This site on the putative acetoin utilization protein AcuB from Gammaproteobacteria poses a problem of mixed chemistry. Its helices expose aliphatic side chains among lysines, arginines and acidic residues, so a binder has to cover a greasy surface while accommodating the charges around it. All structures and binding outcomes here come from prediction, not from measurement.

Target sequence: MKIEDLMSKNVITVHIDDRLIKVKELFEKNSFHHLMVINDKGELAAVISDRDYTKAIHPNIDKPSATVKDLATLNKRVHQIVKREAVVIAEHASLKAVIQMFYENKISCLPVVDSNKRPVGVISWRDILKWLYEKANKQ

Starting nanobody: EVQLVESGGGLVQPGGSLTLSCAASGFTVSNSFMAWYRQAPGKKRELVAYISSDGIRLYMKSVKGRFTISRDNAKNSVYLQMNSLRAEDTAVYYCAAHTDSDDREYWGQGTLVTVSS

Predicted starting complex, target first:
Amino acid sequence: MKIEDLMSKNVITVHIDDRLIKVKELFEKNSFHHLMVINDKGELAAVISDRDYTKAIHPNIDKPSATVKDLATLNKRVHQIVKREAVVIAEHASLKAVIQMFYENKISCLPVVDSNKRPVGVISWRDILKWLYEKANKQ
Amino acid sequence: EVQLVESGGGLVQPGGSLTLSCAASGFTVSNSFMAWYRQAPGKKRELVAYISSDGIRLYMKSVKGRFTISRDNAKNSVYLQMNSLRAEDTAVYYCAAHTDSDDREYWGQGTLVTVSS
Repeated sequence: MKIEDLMSKNVITVHIDDRLIKVKELFEKNSFHHLMVINDKGELAAVISDRDYTKAIHPNIDKPSATVKDLATLNKRVHQIVKREAVVIAEHASLKAVIQMFYENKISCLPVVDSNKRPVGVISWRDILKWLYEKANKQ
Repeated sequence: EVQLVESGGGLVQPGGSLTLSCAASGFTVSNSFMAWYRQAPGKKRELVAYISSDGIRLYMKSVKGRFTISRDNAKNSVYLQMNSLRAEDTAVYYCAAHTDSDDREYWGQGTLVTVSS
């Protein structure tokens, strides 16, 4: 089974130097919970979650009571909130390797990269479970 | 020295329009988070709109579609275009800034907008 058949190909990226206000827009416009962070070469540098974003901003930013200092937490750059490098997998990796990466790394999503380290997809536990469920029910 | 100076307030009839200006000195508005606030009599000061250093704009629900924030980098100024004004828009309007260089908030003196027949 090819992991490209398993993965979501709807990859939305931000640059490491983008500000969190762009991250806010992207999470608000879309239903996904993770953004792929790229460097100047287009290589995957990190993944940030909606939870990572929420922890980095002031809780009042959407309220009329927000101060301009509260709002300025949206000026932080993506690289300032990244804690570690992304755990990734190659687009030709086996399903066994994918499962091993999820188990060993305690991750919520697994970016898939090409030979140039560019993001081409993302795999979630839900993608794996959907495949297993469909396999079990095709009997 | 950082200064923010508002102007353009006045008396307008319901349905009318005003443009508020905020001239900044001592910092560059294009590198700063700029916002308009207002304070009605007996109420807390509230956010109206902001413009980020990247030019992304946001409006509170009460003014969305009626107010437009903008900036002119050549004049180092920020504007609030207020259309379709209502009595509840009556307030002192303040320009505010946050600068990365010293991580401080700066406020103008305010300009009064009165919406009344």

Numbering is sequential along each chain and follows no antibody scheme. Edits are always in the binder, and target residues are labelled as such.

## Trial 1: D54E + I56D

In CDR2, D54 forms a salt bridge with target R19, and I56 lies against target I21 and E25. Predicted affinity falls with these edits. E54 bridges to both R19 and R77 of the target, while D56 keeps only the I21 contact. Placing an acid near target E25 may cost more than the extra bridge returns, but neither edit is isolated.

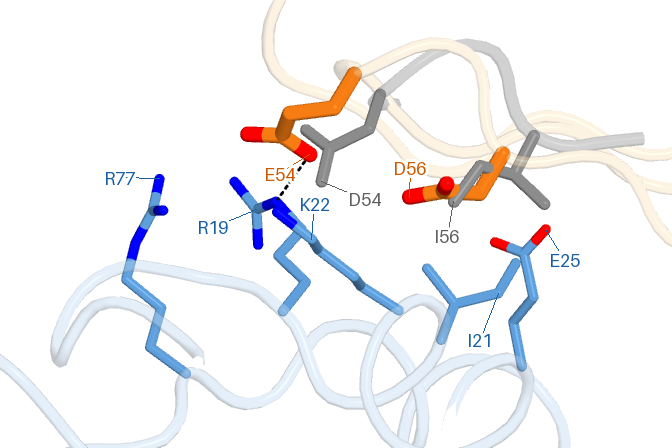
D54E and I56D near target R19, I21, E25 and R77, with old side chains gray, new ones orange and target residues blue. Each close-up shows one of several predicted models, with close polar atoms joined by dashes; the description keeps to bonds found in a majority of the models.

## Trial 2: F33Y + S52D

F33 in CDR1 covers target L71, A72, L74 and N75, and S52 in CDR2 touches target I21. The modelled interface deteriorates sharply, and no reliable pose emerges. Both edits add polarity beside aliphatic side chains, where a carboxylate in particular would probably pay heavily for shedding water.

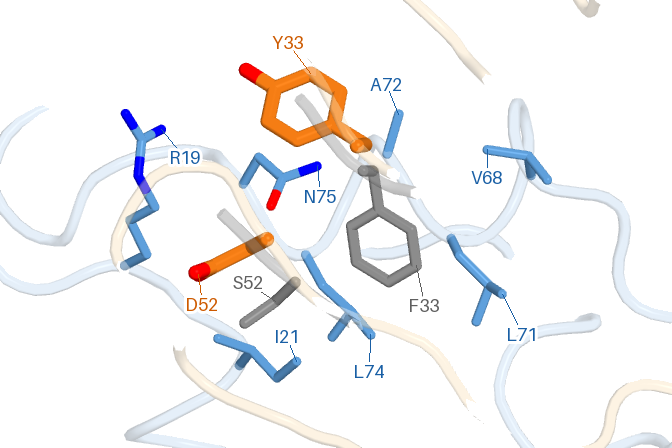
F33Y and S52D with target I21, L71, A72, L74 and N75.

## Trial 3: Y50F + D100G

Y50 in CDR2 rests on target I21 and L71, while D100 in CDR3 only grazes target R19 and N75. The predicted effect is negative. F50 keeps both contacts and adds target L74, and G100 has no steady partner. Packing does not explain the decline, which might reflect the missing hydroxyl, the lost charge or a floppier loop.

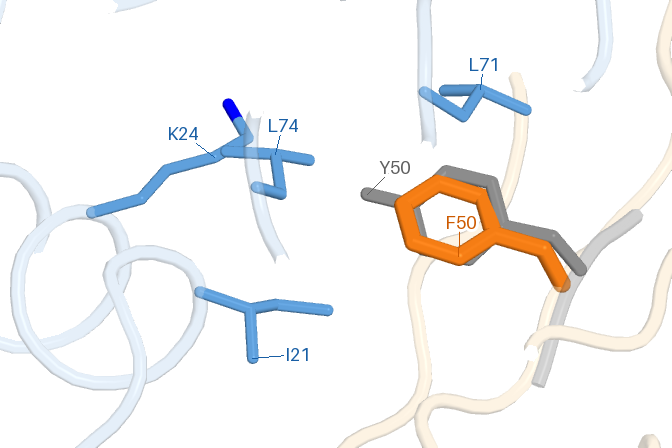
Y50F with target I21, K24, L71 and L74.

## Trial 4: Y50F + H98V

Y50, against target I21 and L71, now changes along with H98, which links CDR3 to target V68, K69 and A72. The modelled interaction gets much weaker. The binder cannot be placed with confidence. Since F50 allows a pose in trial 3, suspicion falls on valine, which lacks histidine's reach and polarity.

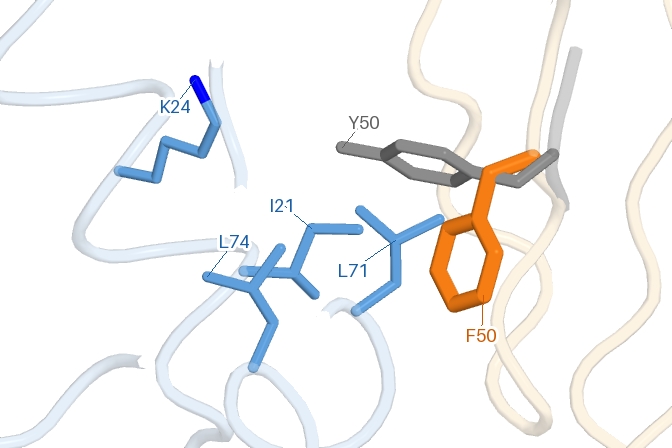
Y50F beside target I21, K24, L71 and L74.

## Trial 5: S53N + I56V

S53 in CDR2 hydrogen-bonds to target R19, and I56 touches target I21 and E25. The pair is predicted to be harmful. The pose becomes uncertain, leaving no contacts to interpret. Asparagine may misplace the hydrogen bond, or valine may cover too little surface.

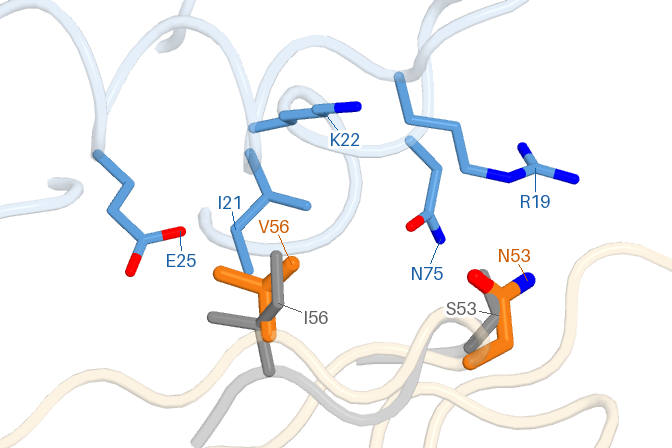
S53N and I56V with target R19, I21 and E25.

## Trial 6: I56D + R57T

I56 contacts target I21 and E25, whereas its neighbour R57 has no lasting contact. Predicted affinity rises, and both edits are carried forward in the best design so far.

D56 stays on target I21 despite the nearby like charge of E25, and T57 just brushes I21. Elsewhere, binder F33 and W107 gain contact with target V68, and binder M60 with target D62, although binder E105 loses its hydrogen bond to the target K69 backbone. Removing an arginine near a largely basic site may help the binder settle. I56D also appears in the unfavorable trial 1, so its value on its own is unclear.

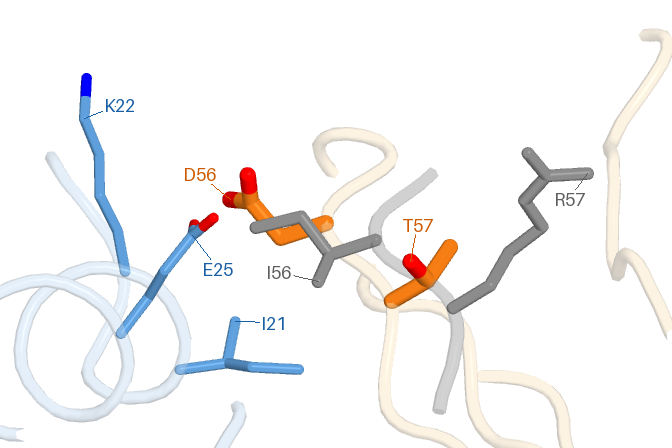
I56D and R57T with target I21, K22 and E25.

## Trial 7: F33M + S53Y

F33 now spans target V68, L71, A72 and N75, and S53 still hydrogen-bonds to target R19. The predicted effect is strongly negative. M33 retains only target V68 and L71, while Y53 leans on target R19 and N75 without the hydrogen bond. The added bulk apparently cannot replace a broad ring contact and a directed polar one.

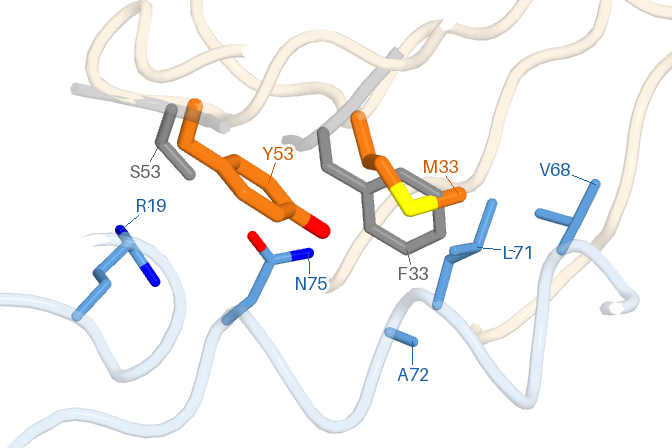
F33M and S53Y with target R19, V68, L71, A72 and N75.

## Trial 8: S52D + E105G

S52 sits at the fringe of target R19, I21 and N75, and E105 in CDR3 lies on target V68. Predicted affinity falls steeply, with no dependable pose. S52D is shared with trial 2, suggesting that a charge fits poorly here, though glycine also strips a contacting side chain from CDR3.

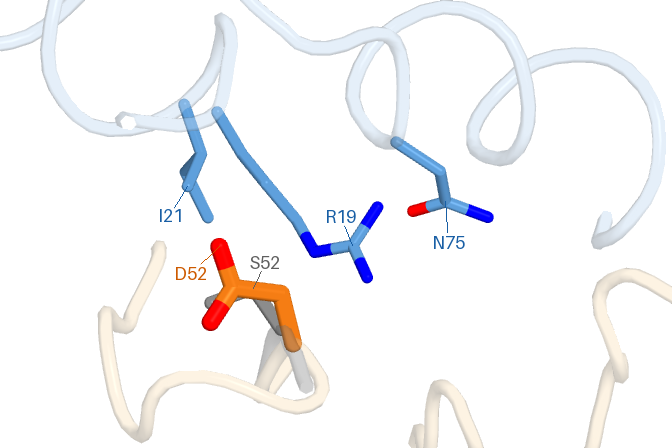
S52D with target R19, I21 and N75.

## Trial 9: Y50L + S53L

Y50 covers target I21 and L71, and S53 supplies a hydrogen bond to target R19. The two leucines are predicted to be very harmful. No clear binding arrangement remains. Hydrophobicity alone seems insufficient, since leucine offers neither a flat ring nor a hydroxyl.

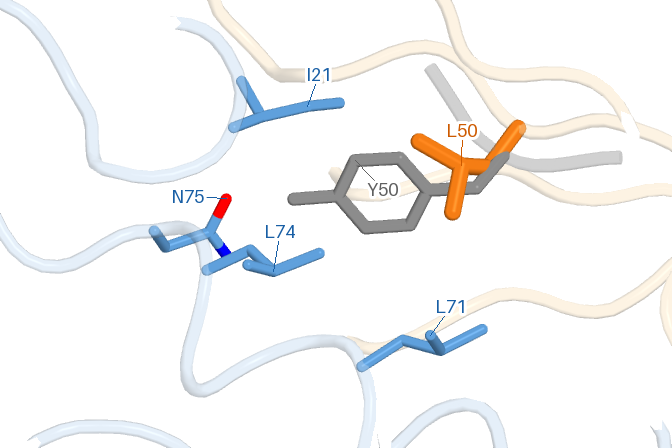
Y50L with target I21, L71, L74 and N75.

## Trial 10: F33N + Y50F

F33 lies across target V68, L71, A72 and N75, and Y50 across target I21 and L71. The modelled interaction gets weaker. N33 trades its packing for a hydrogen bond to target N75, F50 swaps target I21 for V68, and binder S53 releases target R19. New polar contacts, including those from binder E105, probably fail to repay the lost nonpolar coverage.

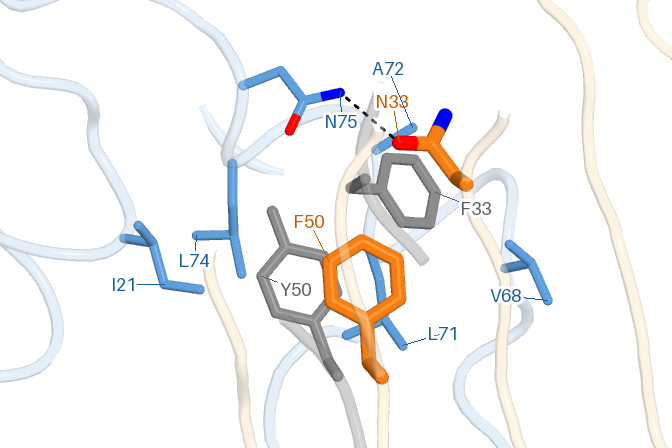
F33N and Y50F with target I21, V68, L71, A72 and N75.

## Trial 11: Y50R + D56S

Y50 contacts target I21 and L71, while D56 touches target I21 close to E25. The modelled interface deteriorates severely, and the binder's placement is unresolved. Serine should ease the repulsion, but putting arginine's charge against aliphatic side chains plausibly outweighs any relief.

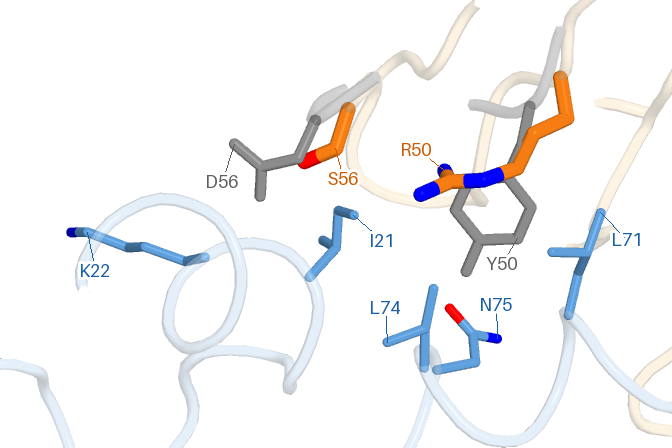
Y50R and D56S with target I21, K22, L71 and L74.

## Trial 12: S52N + L58Y

S52 skims target R19, I21 and N75, and L58 in CDR2 rests against target K24. Predicted affinity falls by a large margin. N52 gains nothing, Y58 makes only glancing contact, and binder L47 and M60 lose packing on target P64 and D62, respectively. The larger side chains may tilt the framework away from that target loop.

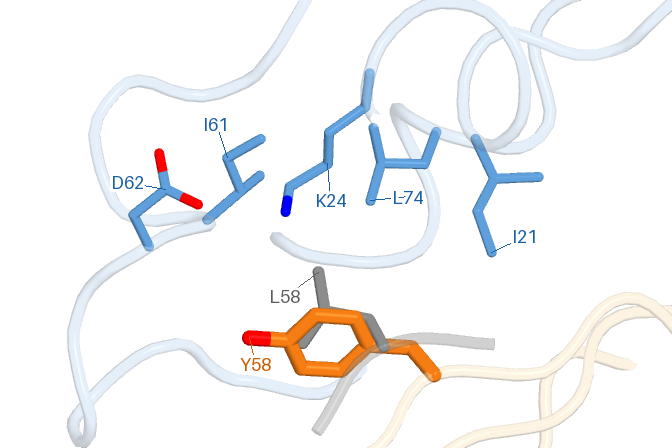
L58Y with target I21, K24, I61 and D62.

## Trial 13: A35T + T57V

A35 in CDR1 is in faint contact with target L71, as T57 is with target I21. The predicted effect is negative and large. Both replacements remain marginal contacts, binder Y37 gains target T67, and binder D56 is no longer close to target E25. These changes do not explain the result, though a branched residue at 35 might crowd its neighbours.

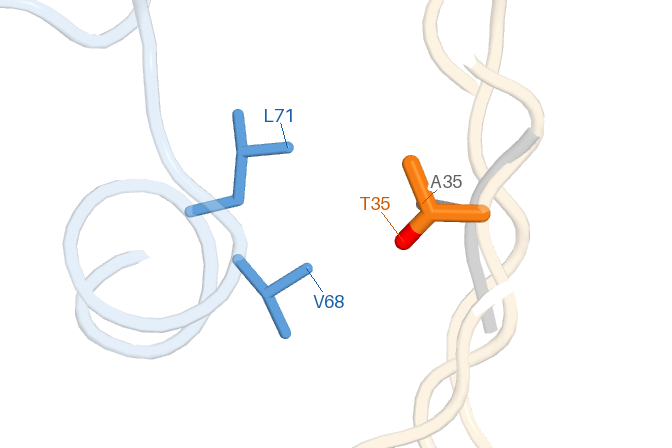
A35T with target V68 and L71.

## Trial 14: F33W + T57M

F33 fits against target V68, L71, A72 and N75, while T57 hardly reaches target I21. The modelled interaction gets far weaker, and no trustworthy pose results. The indole may be too large for this helix face, although methionine could share the blame.

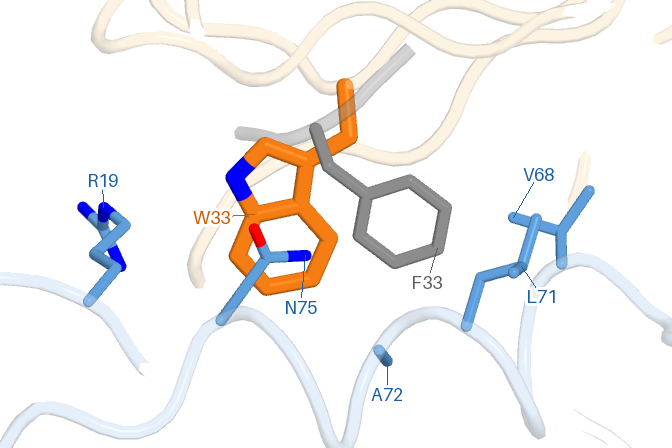
F33W with target V68, L71, A72 and N75.

## Trial 15: F33Y + E105Q

F33 and E105 both touch target V68, and F33 extends over target L71, A72 and N75. The pair is predicted to be harmless but brings no gain, and is not kept. The pose shifts: Y33 leaves target V68 and L71 and hydrogen-bonds to N75, while Q105 bonds to the target V68 backbone. New contacts seem to balance lost ones. This tolerance of tyrosine points further toward S52D as the difficulty in trial 2.

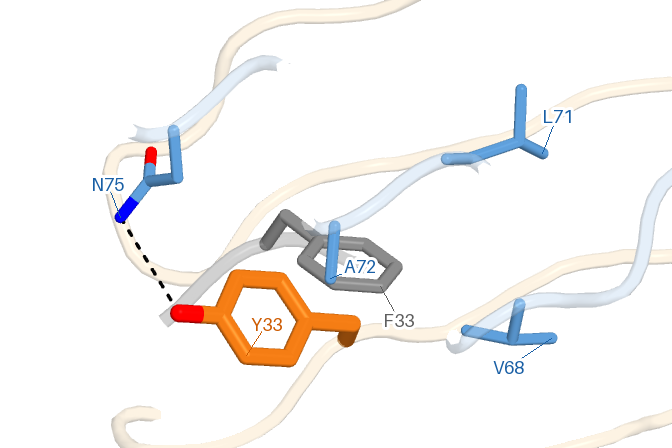
F33Y with target V68, L71, A72 and N75.

## Trial 16: M34F + D54E

M34 in CDR1 makes no steady target contact, and D54 at this stage forms salt bridges with target R19 and R77. The modelled interface improves, and both edits join the best design so far. F34 likewise has no steady partner, and E54 bridges only to target R19, so the contacts do not account for the gain. F34 might brace CDR1 from within, or the longer acid might meet the arginine more comfortably.

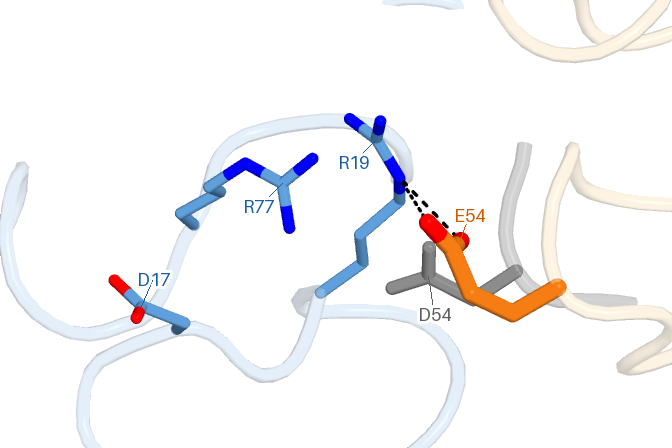
D54E with target D17, R19 and R77.

## Trial 17: F33M + Y50W

F33 covers target V68, L71, A72 and N75, and Y50 covers target I21 and L71. Predicted affinity falls. M33 gives up target V68, W50 adds target L74, and binder S53 replaces D100 in hydrogen-bonding to target N75. As in trial 7, methionine covers less of the helix, and the larger ring at 50 apparently does not compensate.

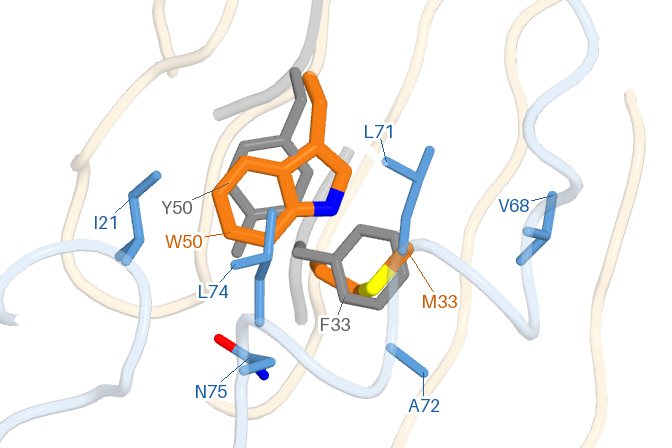
F33M and Y50W with target I21, V68, L71, L74 and N75.

## Trial 18: S52W + D100S

S52 lightly touches target I21, while D100 now forms a salt bridge with target R19 and a hydrogen bond with target N75. The edits are predicted to be very harmful. W52 lies against target I21, L74 and N75, but binder S53 and E54 lose their hold on target R19, and S100 scarcely reaches it. Dismantling the polar network around this arginine probably costs more than the new packing provides.

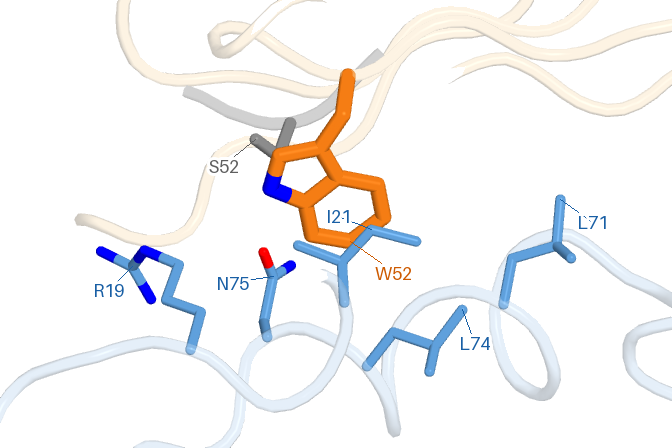
S52W with target R19, I21, L74 and N75.

## The best design and what the target wants

The best design overall comes from trial 16 and carries M34F + D54E + I56D + R57T. Its predicted binding is far better than that of the start, and its interface is modelled with confidence. It includes both edits of trial 1, a reminder that an unfavorable pair can belong to a better design in a different background.

Final sequence: EVQLVESGGGLVQPGGSLTLSCAASGFTVSNSFFAWYRQAPGKKRELVAYISSEGDTLYMKSVKGRFTISRDNAKNSVYLQMNSLRAEDTAVYYCAAHTDSDDREYWGQGTLVTVSS

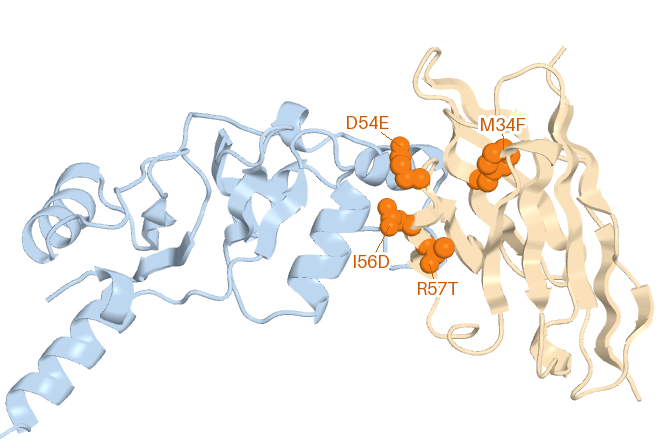
The whole final complex, with the target pale blue, the binder pale orange and side chains that differ from the start as orange spheres.

The predictions favor a centre of medium-sized aromatic rings, with binder F33 over target V68, L71, A72 and N75, and binder Y50 over target I21 and L71. Beside it, target R19 is best served by a small hydroxyl at binder position 53 and acids at 54 and 100. Binder D56 and L58 cover target I21, and L58 also reaches target K24.

The framework carries part of the interface too, although its contacts are untested by edits. Binder Y37 hydrogen-bonds to the target backbone at A66 and V68, while binder E46, L47 and M60 gather around target P64. Binder W107 joins H98 and E105 of CDR3 against target V68.

Because every trial pairs two edits, rules for single positions remain inferences. With that limit, the predictions favor keeping binder positions 35 and 52 small, retaining leucine at 58, and avoiding tryptophan or non-aromatic residues at 33 and 50. They also argue against charges at 50 and 52, and against extra packing bought at the expense of the polar contacts to target R19.